# Side-chain replacements in a nanobody against YjcQ

Our target is the YjcQ protein from Bacillales: MISNVKKYIDQDDRYTALIKKVHKNPYIEAKDLLENISENDLTFYENAINQLTNEFIFVELTSQAGSTVESRVPKKIFIINPEVSDELDKIFS

Our starting nanobody, numbered sequentially along its chain: EVQLQASGGGLVQAGGSLRLSCAASRSISDFYLIGWYRQAPGKQRELVASILSKGYTYYPDSVKGRFAISRDNAENTVYLQMNSLKPEDTAVYYCNTRDRSGRQFWGQGTQVTVSS

Folding the sequences together gives this model.
């Protein structure tokens, strides 16, 4: 698998912080990932999570996806794609 | 191609225990992520346990403290120990793996029925 993870790390330190947090905390919930983020940065981090998932750098493991009934906010959890995880081990070691 | 076989289900009274097994047709050390899912009639399949190759585990709150996932690489088998079972744990249980390219493989399910 070819990944763009280094592009994001080089682009903005906020991507680096986000990627490091998921790498160090597998199965982290979305709410914990956004914990202590200022209102000014919240839109960036929400978009970054979506972008990194679309790039297959994050893997989302939602407990119940696609509910058709008005329901509680779905619990979203994240891990690093295993192919990217090996690359990150080298970058962050 | 990977084949997964889940077994160990059955009928048990509330408060009881069961241990599910998921045997793989090749080495489970090849898989980054191994998980157990369950599906009750009329409900969506939900994750109940997973384990990464590095040993990190996950459980949703509904089963945390009652379920334990483990693996035995020598036997190519993943286990789900289920304790303090409740009627709401009644479902078909499936094992799932993801390889390093993100490809998913699903096993045949095993029925767990918990009576009150």

All the structures and outcomes here come from computation, and none from experiment.

## Arg100Asp

We begin in the binder's CDR3 with Arg100Asp, which the calculation strongly disfavors. The arginine forms salt bridges with the target's Glu83 and Asp86, whereas the aspartate variant cannot be placed reliably at all. Bringing a negative charge up to two acidic residues probably causes repulsion, so we keep the starting design as the baseline, our best so far.

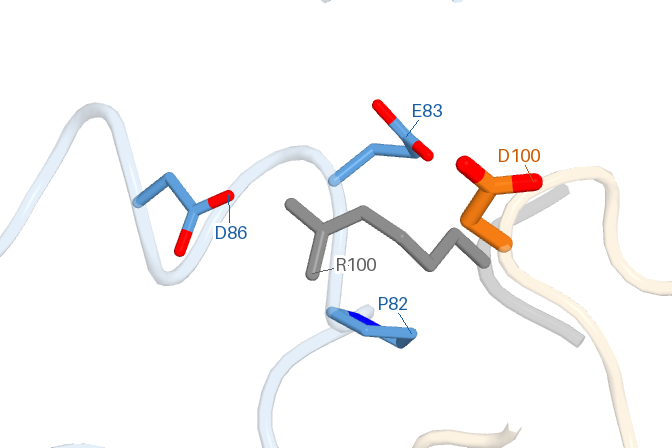
Arg100Asp, laid onto the earlier pose near Pro82, Glu83 and Asp86, with the old side chain gray, the new one orange and target residues blue. In every panel, a dashed line is a polar contact in that particular model; the text counts only contacts that most of the models share.

## Tyr32Leu

Next comes Tyr32Leu in CDR1, and predicted binding is stronger. The tyrosine lies against the target's Ile79 and Pro82; leucine keeps Pro82 and trades Ile79 for Phe56 and Glu83. A compact hydrophobic group may simply fit better here.

The effects spread. Binder Lys54 gains a salt bridge to target Asp86, and binder Arg98 a hydrogen bond to the backbone of target Glu60, while binder Leu33 and Leu52 lose some contacts around target Pro26 and Tyr27. This becomes the baseline.

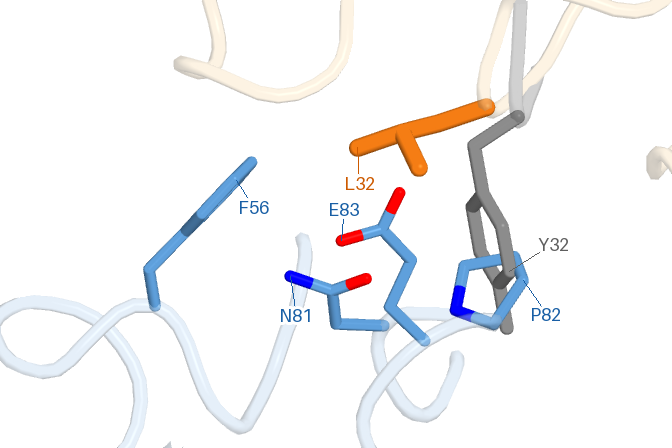
Tyr32Leu near target Phe56, Pro82 and Glu83, with the old binder laid onto the new pose.

## Tyr56Val

In CDR2, Tyr56Val is predicted to be beneficial. At this stage the tyrosine rests only on the target's Pro26, but valine meets both Pro26 and Tyr27. Its short, branched side chain plausibly lets it sit closer to the two rings. We carry it forward.

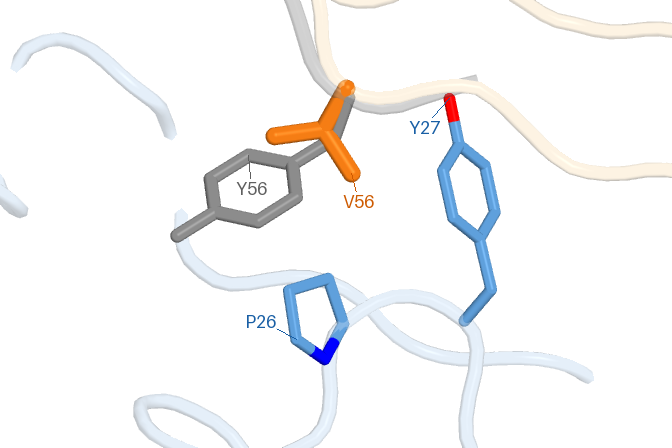
Tyr56Val beside target Pro26 and Tyr27.

## Leu32Pro

Back in CDR1, Leu32Pro makes the modelled interaction much weaker. Of leucine's target partners, Phe56, Pro82 and Glu83, proline retains only Pro82, and binder Leu52 also leaves target Ile79. Proline has less reach and constrains the backbone, and either could matter. Leucine stays.

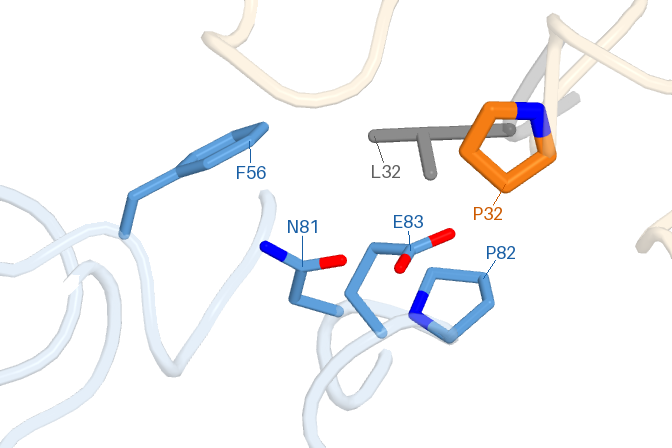
Leu32Pro with target Phe56, Pro82 and Glu83.

## Val56Leu

Adding a carbon in CDR2 with Val56Leu gives a design that is inferior by the score. Both residues touch the target's Pro26 and Tyr27, so the contacts don't explain it. Since valine also beats tyrosine, we may infer a preference for a small side chain, and we keep it.

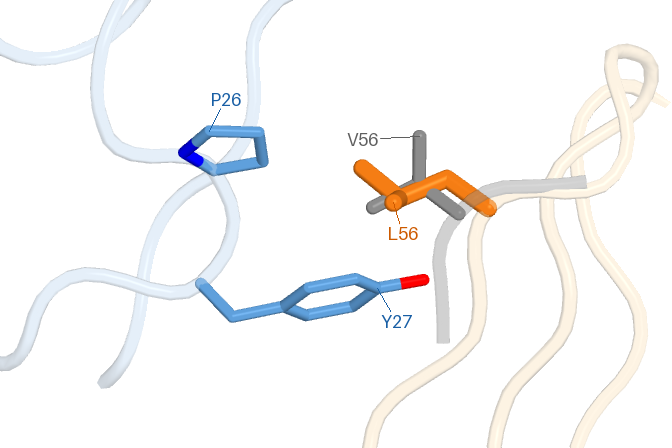
Val56Leu next to target Pro26 and Tyr27.

## Arg100Tyr and Ser101Tyr

Now we make two CDR3 replacements, Arg100Tyr and Ser101Tyr, and predicted binding is far weaker. Tyr100 still touches the target's Glu83 but cannot form arginine's salt bridge. Tyr101, like the serine, only grazes target Phe56, and binder Leu32 loses its contact with target Glu83. This trial cannot divide the blame, and we drop both.

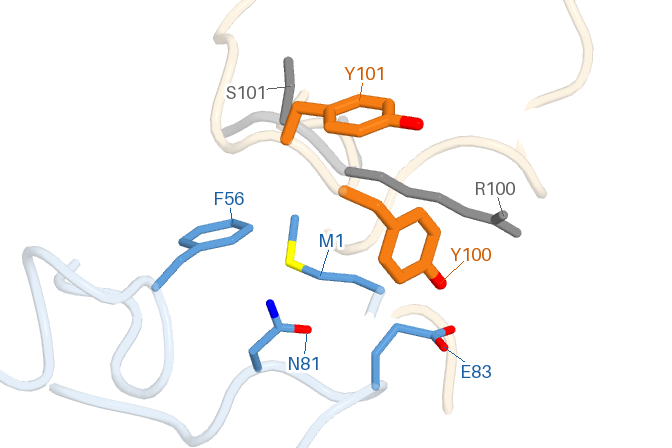
Arg100Tyr and Ser101Tyr near target Phe56, Asn81 and Glu83.

## Ser53Lys and Thr57Ile

The CDR2 pair Ser53Lys and Thr57Ile is predicted to be neutral. The longer lysine settles against the target's Pro82, which serine only brushes, while position 57 remains at the fringe of target Tyr27. Binder Ser50 adds a backbone hydrogen bond with that tyrosine. More contacts need not mean a better design, and the baseline stands.

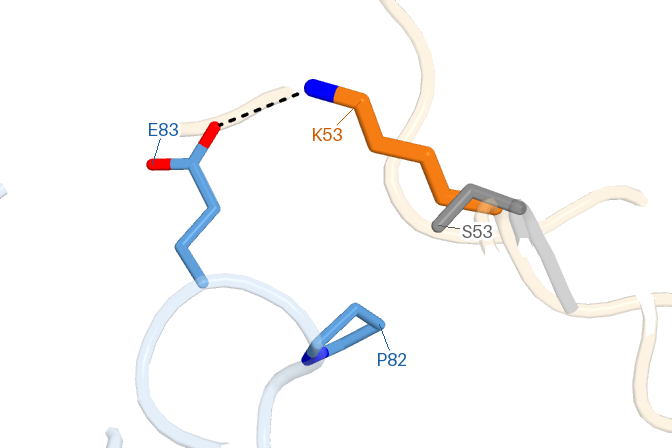
Ser53Lys near target Pro82 and Glu83.

## Tyr58Ala and Arg100Val

Combining Tyr58Ala in CDR2 with Arg100Val in CDR3 is heavily disfavored by the calculation. We remove both a ring that lies against the target's Tyr27 and Ile77 and a salt bridge to its Glu83, and no dependable pose emerges. Either loss could contribute, and neither replacement is kept.

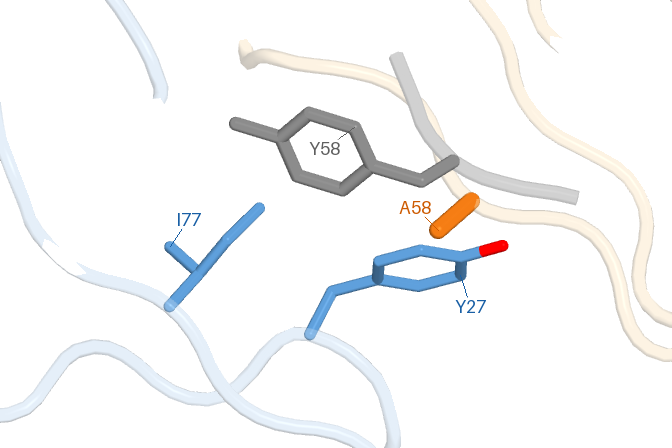
Tyr58Ala with target Tyr27 and Ile77.

## Tyr58Leu

With Tyr58Leu alone, the modelled interaction gets far weaker. Leucine gives up the target's Ile77, touches Pro26 and Tyr27, and makes a backbone hydrogen bond with Tyr27. The whole pose shifts: binder Leu52 moves from target Tyr27 and Ile79 to Pro82, and binder Val56 leaves target Pro26. Tyrosine's broad ring seems to hold the binder in register, so we retain it.

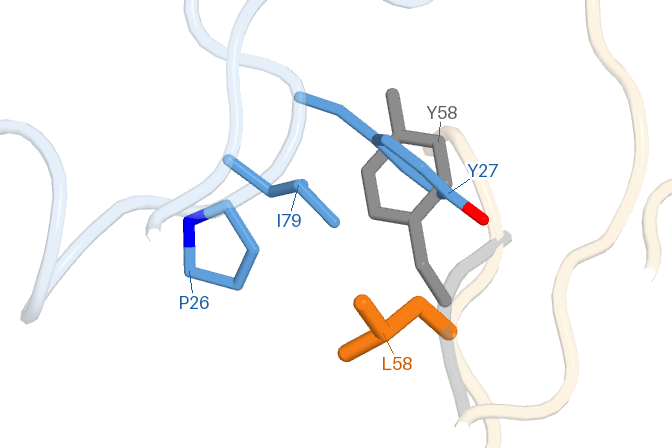
Tyr58Leu near target Pro26, Tyr27 and Ile79, with the old binder laid onto the new pose.

## Arg98Lys

Arg98Lys preserves a positive charge in CDR3 and is predicted to be deleterious. Arginine hydrogen-bonds to the backbone of the target's Glu60, whereas lysine just leans on Val59. What counts is probably the reach and bonding geometry of the guanidinium group, beyond its charge. Arginine remains.

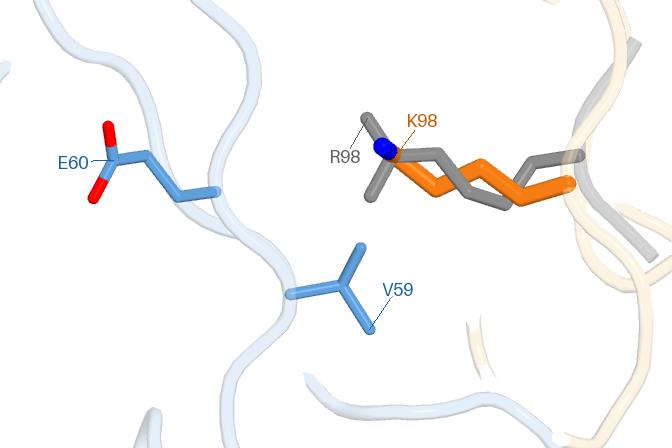
Arg98Lys beside target Val59 and Glu60.

## Ile51Phe

Here we try Ile51Phe in CDR2, and it is inferior by the score. Neither residue makes more than glancing contact with the target's Tyr27. Elsewhere, binder Arg45 gains a backbone hydrogen bond with target Ser63, but binder Gln44 and Val56 lose target Gln64 and Pro26, respectively. The bulkier ring may disturb the binder indirectly, and we leave it out.

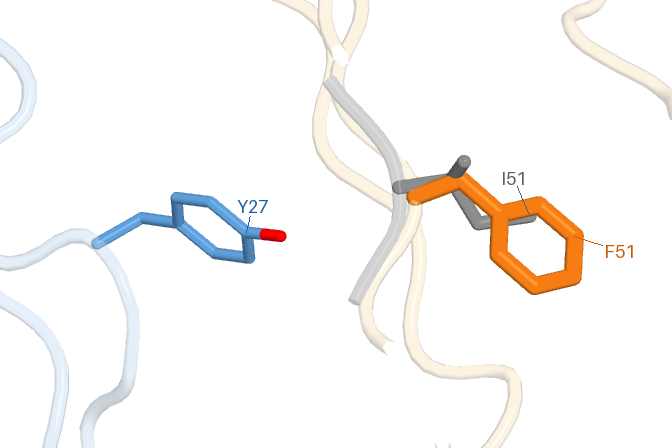
Ile51Phe near target Tyr27.

## Leu52Thr and Gly102Asn

We pair Leu52Thr in CDR2 with Gly102Asn in CDR3, and predicted binding is much stronger. The smaller threonine keeps the target's Tyr27 and releases Ile79. Asparagine supplies a side chain to lay against target Phe56, which glycine scarcely reaches, and binder Lys54 now touches target Pro82. Relief of crowding, added packing or both could be responsible. We cannot separate the two replacements, and both enter the baseline.

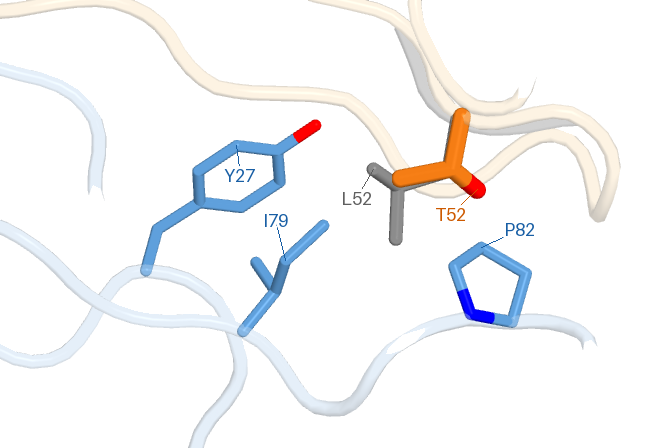
Leu52Thr with target Tyr27, Ile79 and Pro82.

## Tyr58Ile

On this baseline, Tyr58Ile is predicted to be highly deleterious. Isoleucine holds the target's Tyr27 but loses Ile77, and again the binder repositions. New contacts form, yet binder Leu33 and Leu47 both leave target Leu61, and the backbone hydrogen bond between binder Arg45 and target Gln64 breaks. As with leucine, hydrophobicity alone appears to be no substitute for the tyrosine, which stays.

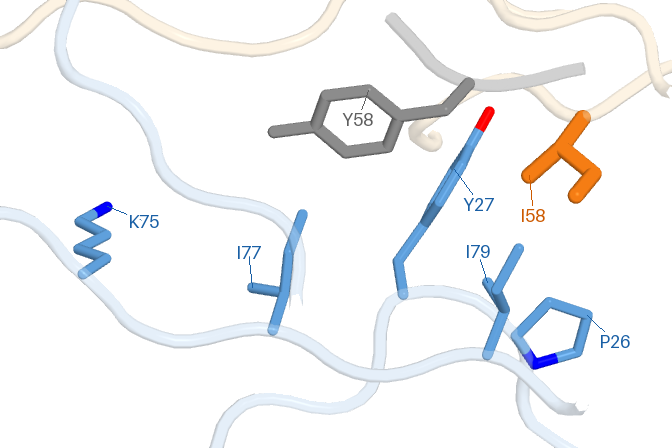
Tyr58Ile among target Pro26, Tyr27, Lys75, Ile77 and Ile79.

## Arg100Tyr

Taken by itself, Arg100Tyr leaves predicted binding about the same. Tyrosine keeps contact with the target's Glu83 without the salt bridge, and binder Leu32 exchanges target Glu83 for Val59. The bridge therefore looks dispensable here. That casts suspicion on Ser101Tyr in the earlier pair, although the baseline has since changed. With nothing gained, we keep arginine.

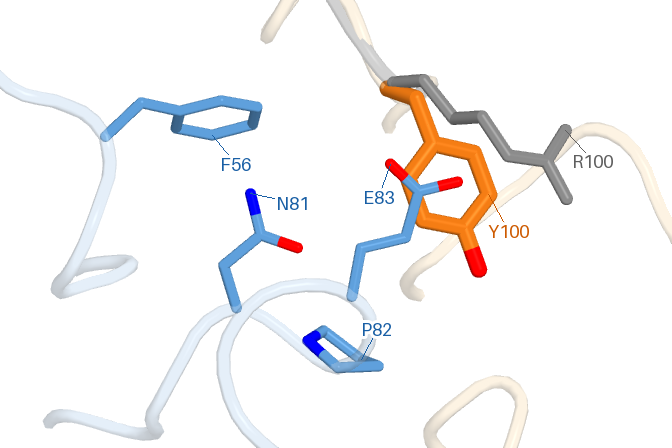
Arg100Tyr near target Phe56, Pro82 and Glu83.

## Gly55Asp and Arg100Tyr

Putting Gly55Asp in CDR2 together with Arg100Tyr is neutral by the score. Position 55 has no lasting contact with the target before or after, and Tyr100 and Leu32 of the binder behave as in the previous trial. The added charge is presumably tolerated because it stays clear of the interface. We adopt neither replacement.

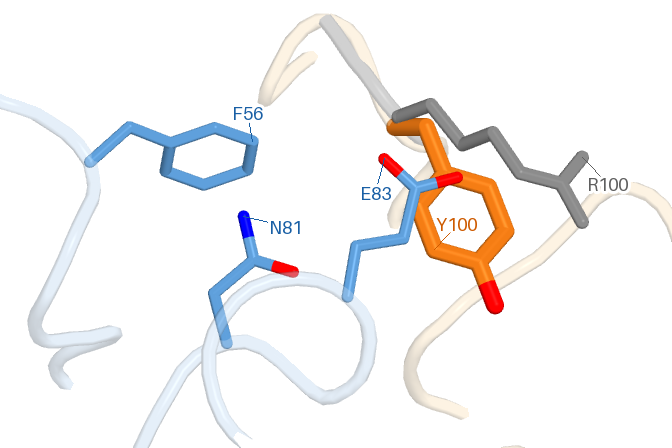
Arg100Tyr, in the variant that also carries Gly55Asp, near target Phe56, Asn81 and Glu83.

## Leu33Thr

For Leu33Thr in CDR1, the modelled interaction is essentially unchanged. Leucine rests on the target's Leu61, while the shorter, more polar threonine merely skims Ile79. Binder Lys43 picks up target Gly66, which might compensate, or the leucine contact may contribute little. Our baseline holds.

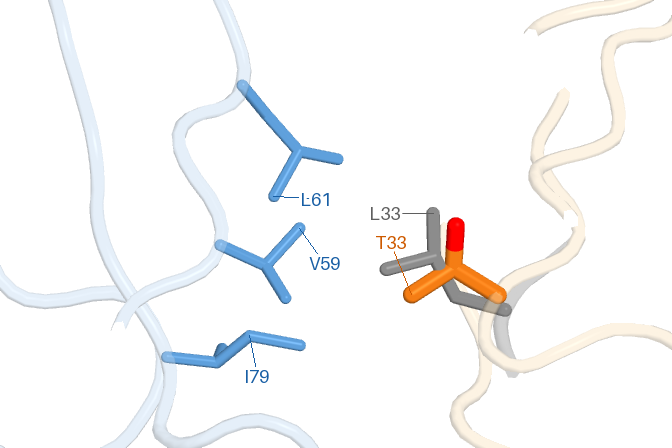
Leu33Thr with target Val59, Leu61 and Ile79.

## Arg100Asn

The calculation is indifferent to Arg100Asn in CDR3. Arginine's salt bridge to the target's Glu83 gives way to faint contacts with Met1, Phe56 and Glu83, and we do not carry the replacement forward. Two uncharged residues are now tolerated here, which suggests that aspartate's trouble, albeit on an earlier baseline, is its negative charge.

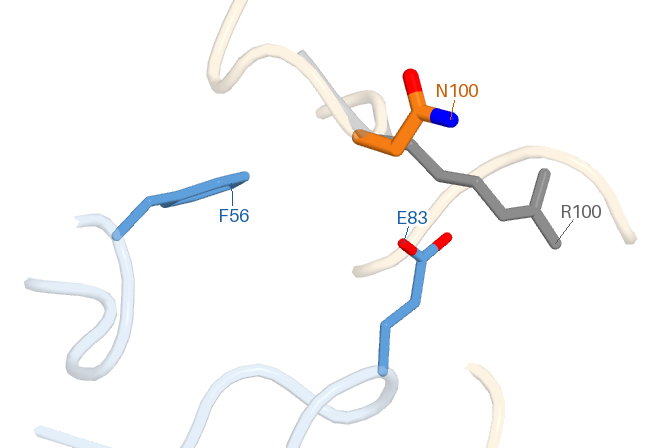
Arg100Asn near target Phe56 and Glu83.

## What this target wants from a binder

Our best design carries Tyr32Leu, Leu52Thr, Tyr56Val and Gly102Asn. It is far superior to the start by the score, and its interface is predicted with confidence.

Its sequence is: EVQLQASGGGLVQAGGSLRLSCAASRSISDFLLIGWYRQAPGKQRELVASITSKGVTYYPDSVKGRFAISRDNAENTVYLQMNSLKPEDTAVYYCNTRDRSNRQFWGQGTQVTVSS

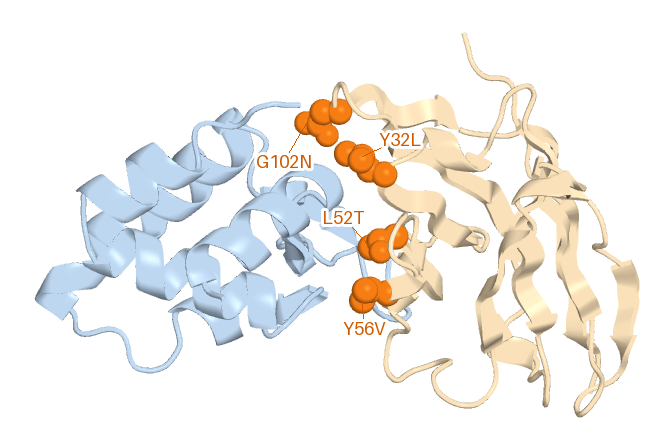
The final complex, with the target pale blue, the binder pale orange and side chains that differ from the start as orange spheres.

Around the target's Tyr27, the predictions favor a tyrosine at binder position 58 that also reaches target Ile77, and a small valine at 56 against target Pro26. Binder Ser50 hydrogen-bonds to that same Tyr27, and binder Thr52 lies alongside it.

At the target's Phe56 and Pro82, they favor leucine at binder position 32. Asn102 of the binder also meets Phe56, though its benefit is seen only jointly with Thr52.

For polar contacts, they favor arginine at binder position 98, bonding to the backbone of target Glu60. Facing the target's acidic Glu83, position 100 accepts arginine, tyrosine or asparagine. Binder Lys54 pairs with target Asp86, and framework residues 44 to 47 meet target Leu61 and the Ser63 to Val69 loop, but no trial replaces these.

Finally, the predictions advise against aspartate at binder position 100, proline at 32, aliphatic substitutes at 58, lysine at 98 and extra bulk at 51 or 56.